Antibody Fv variants against a DUF910 family protein

The target is a DUF910 family protein from Bacillota: MTYFELQQLLKQYHTFIYTGDKCGDLDLIQTEIKELYQLGLIDEKIYRDANITIMQERRIEKLKRTQ

Starting Fv, with the heavy chain (HC) and light chain (LC) each numbered sequentially: VH: QVQLVQSGAEVKKPGASVKVSCKASGYTFTDYFIHWVRQAPGQGLEWMGYINSLTGRTSYHQNFKDRVTMTRDTSISTAYMELSRLRSDDTAVYYCARESMESESSLSLDIWGQGTTVTVSS VL: DIVMSQSPSSLSASVGDRVTITCKSSQSLGGEGPLYYLLAWYQQKPGKSPKLLIYWADSLESGVPDRFSGSGSGTDFTLTISSLQPEDFATYYCQQHYDGRTFGQGTKLEIK

The structures and binding changes described here are computed predictions, not experimental observations.

Trial 1. With HC p.Tyr50Trp/p.Glu99Asp/p.Leu107Arg, the binder likely ranks below the starting Fv in predicted binding. Beforehand, HC Glu99 hydrogen-bonds to target Tyr37, HC Leu107 rests against target Tyr47 and Arg48, and HC Tyr50 only grazes the surface. The variant has no reliable pose, so any explanation is an inference. In CDR-H3, the shorter aspartate may not reach Tyr37 and the new arginine may be repelled by Arg48, but no single mutation can be blamed. The starting Fv remains the parent sequence.

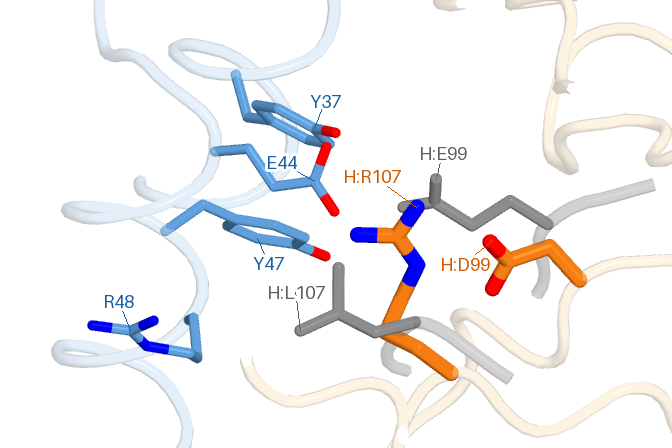
HC p.Glu99Asp/p.Leu107Arg near target Tyr37, Glu44, Tyr47 and Arg48, with old side chains gray, new ones orange and target residues blue. Only one of the repeated predictions is pictured each time, with dashes for its possible hydrogen bonds; some don't hold up in repeat predictions, and the text doesn't count them.

Trial 2. One would expect the HC p.Ser103Phe variant, compared with the parent sequence, to bind the target more tightly. In CDR-H3, the serine touches and hydrogen-bonds to target Gln30. Phenylalanine gives up that bond but spreads across target Gln30, Asn51, Ile54 and Met55, while HC Ser106 gains a hydrogen bond to target Asn51. Covering this partly nonpolar helical surface appears to be worth more than a small polar contact. The mutation is carried forward.

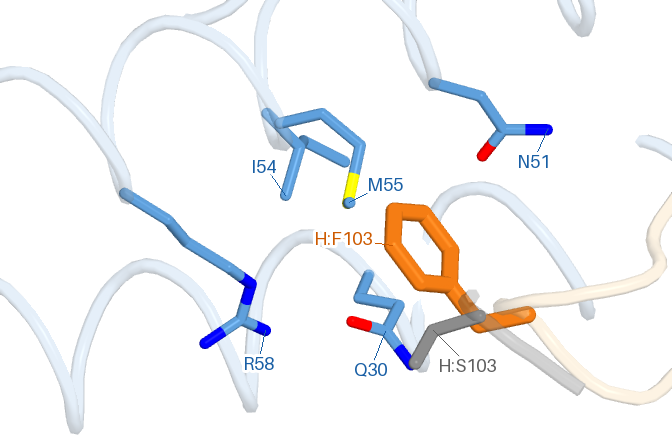
HC p.Ser103Phe with target Gln30, Asn51, Ile54, Met55 and Arg58.

Trial 3. Note on HC p.Arg57Gln: predicted binding goes up relative to the parent sequence. This CDR-H2 position only brushes target Gly40, whether it holds arginine or glutamine, and elsewhere HC Leu107 loses contact with target Glu44. The mutation removes a positive charge from the edge of the interface, but the contacts do not explain the gain. The variant becomes the parent sequence.

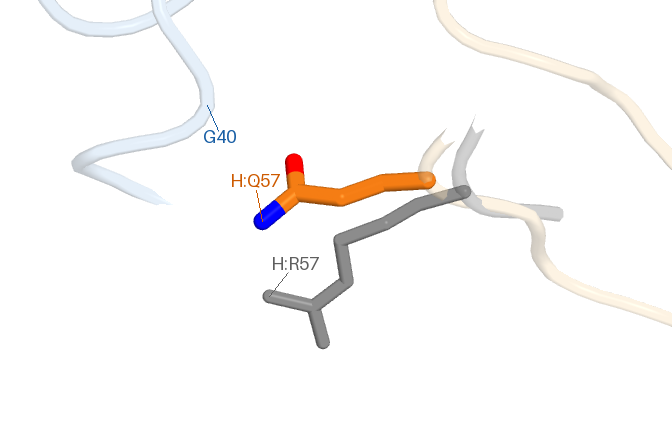
HC p.Arg57Gln beside target Gly40.

Trial 4. Following HC p.Leu107Asn and LC p.Gly100Ser/p.Arg101Leu, this binder is predicted to bind the target far less tightly than the parent sequence. Before the change, HC Leu107 nestles among target Tyr37, Tyr47 and Arg48. In CDR-L3, LC Arg101 forms a salt bridge with target Glu44, which LC Gly100 scarcely reaches. The variant cannot be placed on the target with confidence. Removing a hydrophobic side chain and a charged partner together is a plausible cause, though their effects are not separated here. None of the mutations is kept.

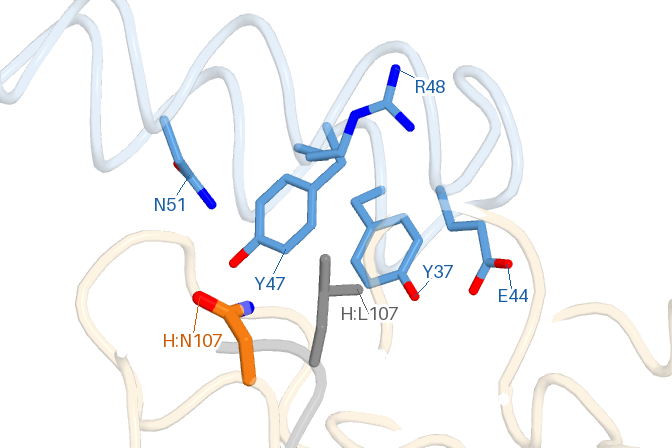
HC p.Leu107Asn, laid onto the pose of the parent sequence, with target Tyr37, Glu44, Tyr47, Arg48 and Asn51.

Trial 5. With HC p.Asn52Glu and LC p.Gly100Tyr/p.Arg101Ser, the binder likely ranks far below the parent sequence in predicted binding. HC Asn52 in CDR-H2 hydrogen-bonds to the backbone of target Gln38; glutamate instead bonds to target Tyr37 and sits near the like charge of target Glu44. Neither new LC residue holds a steady contact, so the salt bridge to Glu44 disappears. The pose shifts, taking HC Asp31 and HC Phe33 off target Gln38. New contacts, including a salt bridge from HC Asp31 to target Lys34, apparently fail to compensate, and the variant is dropped.

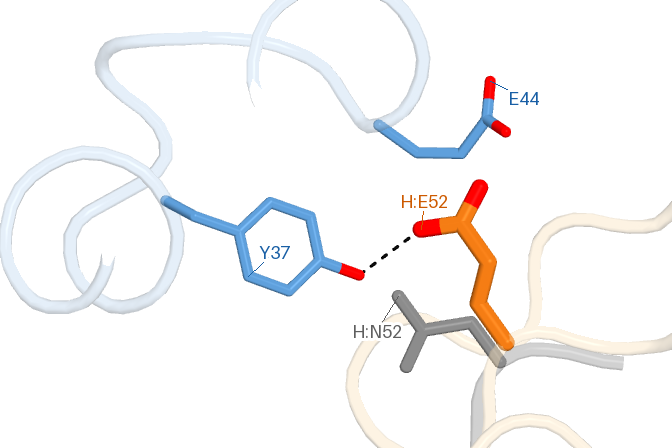
HC p.Asn52Glu with target Tyr37 and Glu44, the old binder laid onto the new pose.

Trial 6. One would expect the variant carrying HC p.Thr55Val/p.Phe103Leu and LC p.Pro34Thr to bind the target more tightly than the parent sequence. In CDR-H2, HC Val55 settles against target Leu39, where threonine makes only glancing contact. HC Leu103 covers the same target residues as phenylalanine. In CDR-L1, LC Thr34 meets target Ile52, whereas proline has no stable partner. HC Glu104 also reaches target Met55, and LC Tyr36 gains a hydrogen bond to that residue's backbone. Better coverage of nonpolar side chains may underlie the gain, but the credit belongs to the set. All three mutations enter the parent sequence.

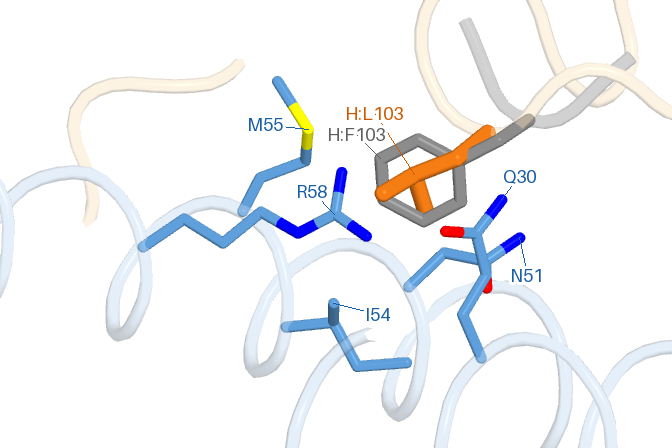
HC p.Phe103Leu with target Gln30, Asn51, Ile54, Met55 and Arg58.

Trial 7. Note on LC p.Tyr98Thr: predicted binding goes down from that of the parent sequence. This CDR-L3 tyrosine lies against target Arg48 and hydrogen-bonds to it through its own backbone. Threonine preserves the bond but loses the packing, probably because it is too short to replace a ring lying along an arginine. LC Thr34, LC Tyr36 and LC Trp56 lose contacts as well. Tyrosine stays.

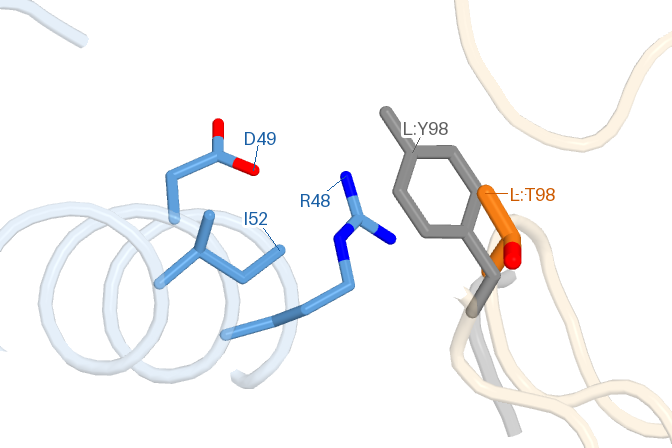
LC p.Tyr98Thr with target Arg48, Asp49 and Ile52.

Trial 8. Following LC p.Leu38Pro, this binder is predicted to bind the target about as tightly as the parent sequence. The CDR-L1 leucine touches target Arg48 and Ile52, while proline retains only Arg48. Nearby, LC Tyr36 picks up target Ile52 and LC Leu35 gains a backbone hydrogen bond to target Gln56, although some other packing is lost. The gains and losses may roughly cancel. The mutation is not adopted.

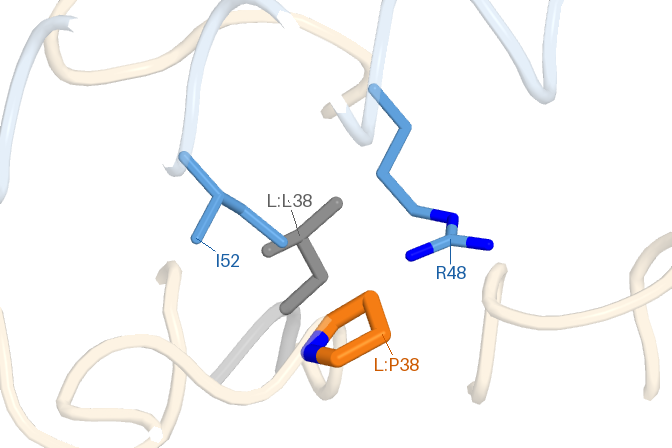
LC p.Leu38Pro with target Arg48 and Ile52.

Trial 9. With HC p.Asn52His, the binder likely ranks far below the parent sequence in predicted binding. The hydrogen bond from asparagine to the backbone of target Gln38 is lost, and histidine merely skims target Tyr37, Gln38 and Gly40. Its rigid ring may fit poorly where the target helix gives way to a loop, supplying neither the bond nor useful packing in its place. Asparagine is retained.

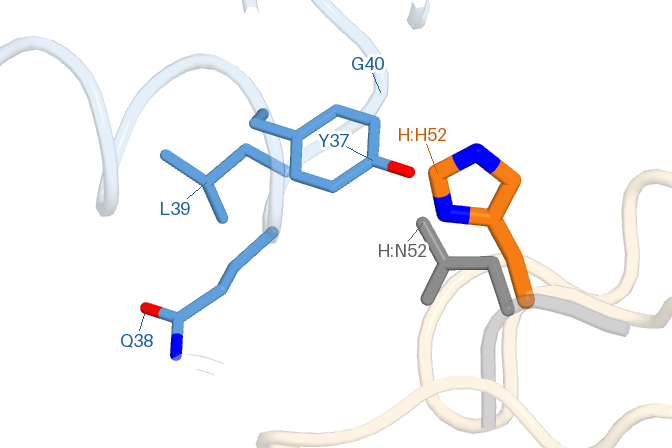
HC p.Asn52His with target Tyr37, Gln38, Leu39 and Gly40.

Trial 10. One would expect the LC p.Tyr98Ala variant, compared with the parent sequence, to bind the target more weakly. Alanine keeps the backbone hydrogen bond to target Arg48 but no longer packs against it, and LC Tyr36 again loses its bond to the backbone of target Met55. As with threonine, this suggests that the tyrosine side chain contributes something the backbone bond cannot supply. The mutation is discarded.

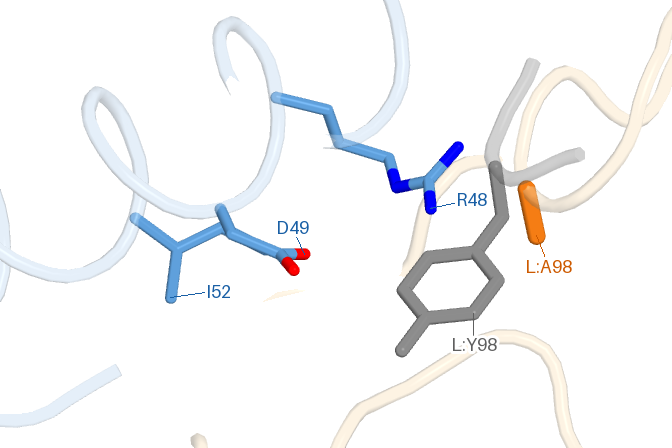
LC p.Tyr98Ala with target Arg48, Asp49 and Ile52.

Trial 11. Note on LC p.Arg101Gly: predicted binding falls far below that of the parent sequence. The salt bridge to target Glu44 vanishes, and glycine makes no lasting contact. HC Tyr50 gains a hydrogen bond to Glu44, but a neutral donor seems a poor substitute for an opposite charge; glycine may also loosen the loop. This trial isolates LC Arg101 and suggests that its loss contributes to the results of trials 4 and 5. Arginine stays.

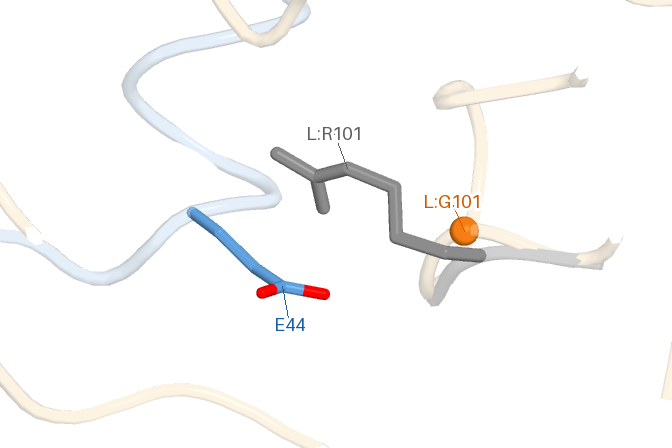
LC p.Arg101Gly beside target Glu44.

Trial 12. Following HC p.Leu103Ser, this binder is predicted to bind the target less tightly than the parent sequence. Serine, the starting residue, still touches target Gln30 and hydrogen-bonds to target Asn51, but it loses leucine's contacts with target Ile54 and Met55. Together with trial 2, this points to a preference for a sizeable hydrophobic side chain over a small polar one. Leucine is kept.

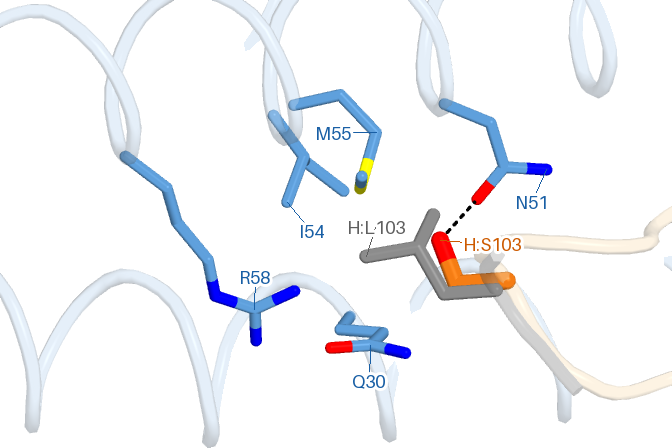
HC p.Leu103Ser with target Gln30, Asn51, Ile54, Met55 and Arg58.

Trial 13. With LC p.Tyr36Val, the binder likely ranks below the parent sequence in predicted binding. The CDR-L1 tyrosine lies across target Met55 and Gln56 and hydrogen-bonds to the Met55 backbone. Valine contacts target Ile52 and Met55 without that bond, and LC Trp56 in CDR-L2 loses its hold on Ile52. Tyrosine's reach and hydroxyl group probably suit this site better than a short nonpolar branch. The parent sequence is unchanged.

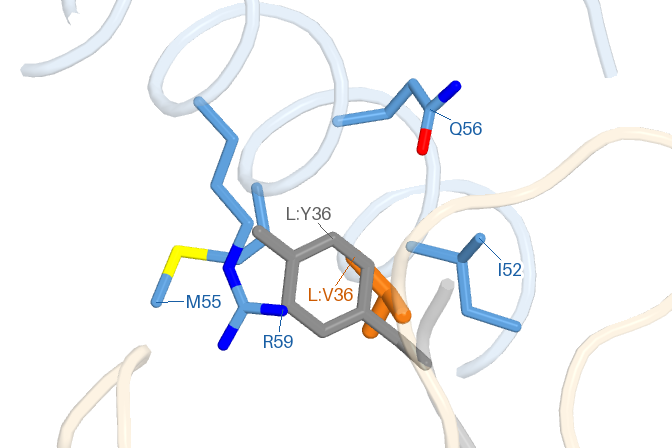
LC p.Tyr36Val with target Ile52, Met55, Gln56 and Arg59.

Trial 14. One would expect the HC p.Asn52Met variant to bind the target about as tightly as the parent sequence. Methionine gives up the hydrogen bond to the backbone of target Gln38 and leans on target Gly40 instead. HC Met101 and HC Leu107 gain packing, while HC Leu54 leaves target Leu39. The bond therefore appears replaceable, perhaps because a flexible side chain can find a fit that histidine cannot. With no clear gain, the mutation is left out.

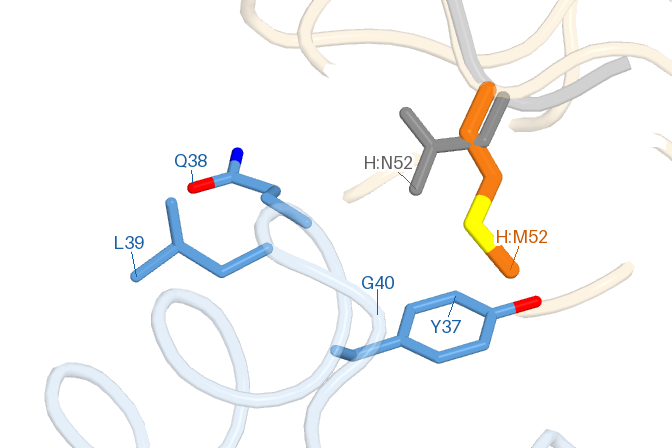
HC p.Asn52Met with target Tyr37, Gln38, Leu39 and Gly40.

Trial 15. Note on LC p.Tyr98Glu: predicted binding goes down compared with the parent sequence. Glutamate could in principle pair with target Arg48, yet no salt bridge appears. Only the backbone hydrogen bond survives, and LC Thr34, LC Tyr36 and LC Trp56 lose the same contacts as in trial 7. Aromatic packing seems to serve this position better than an opposite charge. The mutation is not kept.

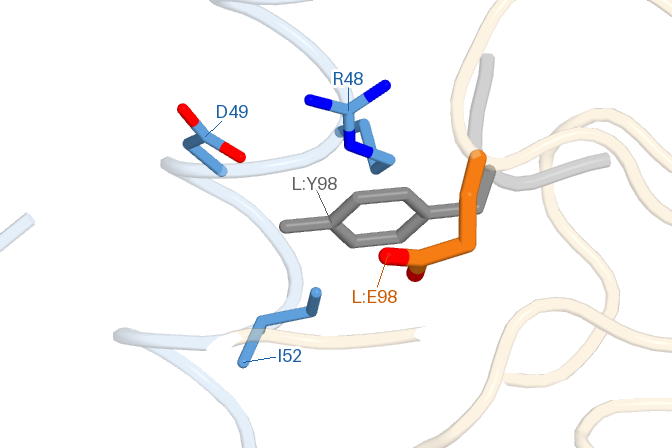
LC p.Tyr98Glu with target Arg48, Asp49 and Ile52.

Trial 16. Following LC p.Gly100Asn, this binder is predicted to bind the target about as tightly as the parent sequence. Both glycine and asparagine make only marginal contact with target Glu44, and no contacts change elsewhere. This CDR-L3 position appears to have room for the amide but no useful partner for it. Glycine remains.

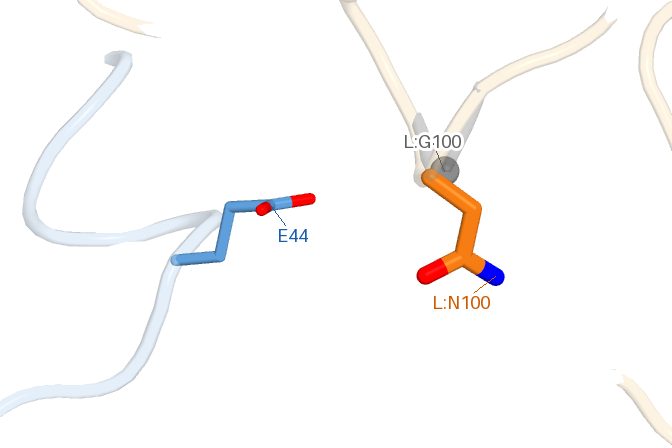
LC p.Gly100Asn beside target Glu44.

Trial 17. With LC p.Gly33Leu, the binder likely ranks alongside the parent sequence in predicted binding. The CDR-L1 glycine hardly reaches target Gln56. Leucine hydrogen-bonds to that residue through its own backbone, and LC Thr34 also gains a bond to it. Such bonds at the rim may do little more than replace bonds to water, and the leucine side chain finds nothing on the target to cover. The mutation is not carried forward.

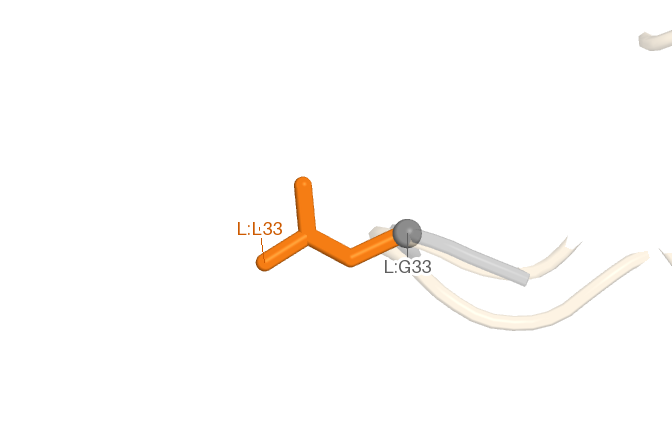
LC p.Gly33Leu, with no target residue close enough to be drawn.

The best design overall is the trial 6 variant, which has a confidently modelled interface and ranks far above the starting Fv in predicted binding. Relative to the start, it carries HC p.Thr55Val/p.Arg57Gln/p.Ser103Leu and LC p.Pro34Thr.

Final sequence: VH: QVQLVQSGAEVKKPGASVKVSCKASGYTFTDYFIHWVRQAPGQGLEWMGYINSLVGQTSYHQNFKDRVTMTRDTSISTAYMELSRLRSDDTAVYYCARESMELESSLSLDIWGQGTTVTVSS VL: DIVMSQSPSSLSASVGDRVTITCKSSQSLGGEGTLYYLLAWYQQKPGKSPKLLIYWADSLESGVPDRFSGSGSGTDFTLTISSLQPEDFATYYCQQHYDGRTFGQGTKLEIK

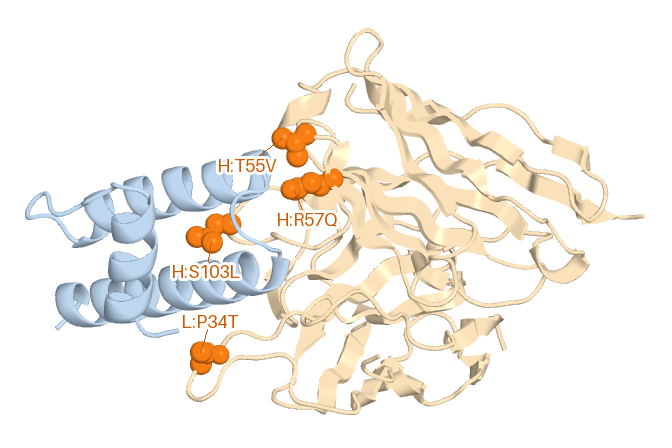
The whole final complex, with the target pale blue, the binder pale orange and the side chains that differ from the start as orange spheres.

The predictions favor a binder that combines broad packing on the target's helices with a salt bridge from LC Arg101 to target Glu44. HC position 103 does best with a large hydrophobic side chain, leucine or phenylalanine, that reaches target Ile54 and Met55. Tyrosine is preferred at LC position 98, against target Arg48, and at LC position 36, where it both covers target Met55 and bonds to its backbone. HC position 52 accepts asparagine, bonded to the backbone of target Gln38, or methionine, resting on target Gly40.

HC Gln57 is favored over arginine for reasons the contacts leave open, and HC Val55 and LC Thr34 are supported only as part of a set. HC Glu99 on target Tyr37 and HC Leu107 on target Tyr47 and Arg48 look worth preserving, although they too are changed only in combination.

The predictions argue most strongly against removing LC Arg101 or placing histidine at HC position 52. They also disfavor serine at HC position 103, valine at LC position 36, and small or acidic side chains at LC position 98. Leucine at LC position 33, proline at LC position 38 and asparagine at LC position 100 are tolerated but bring no predicted gain.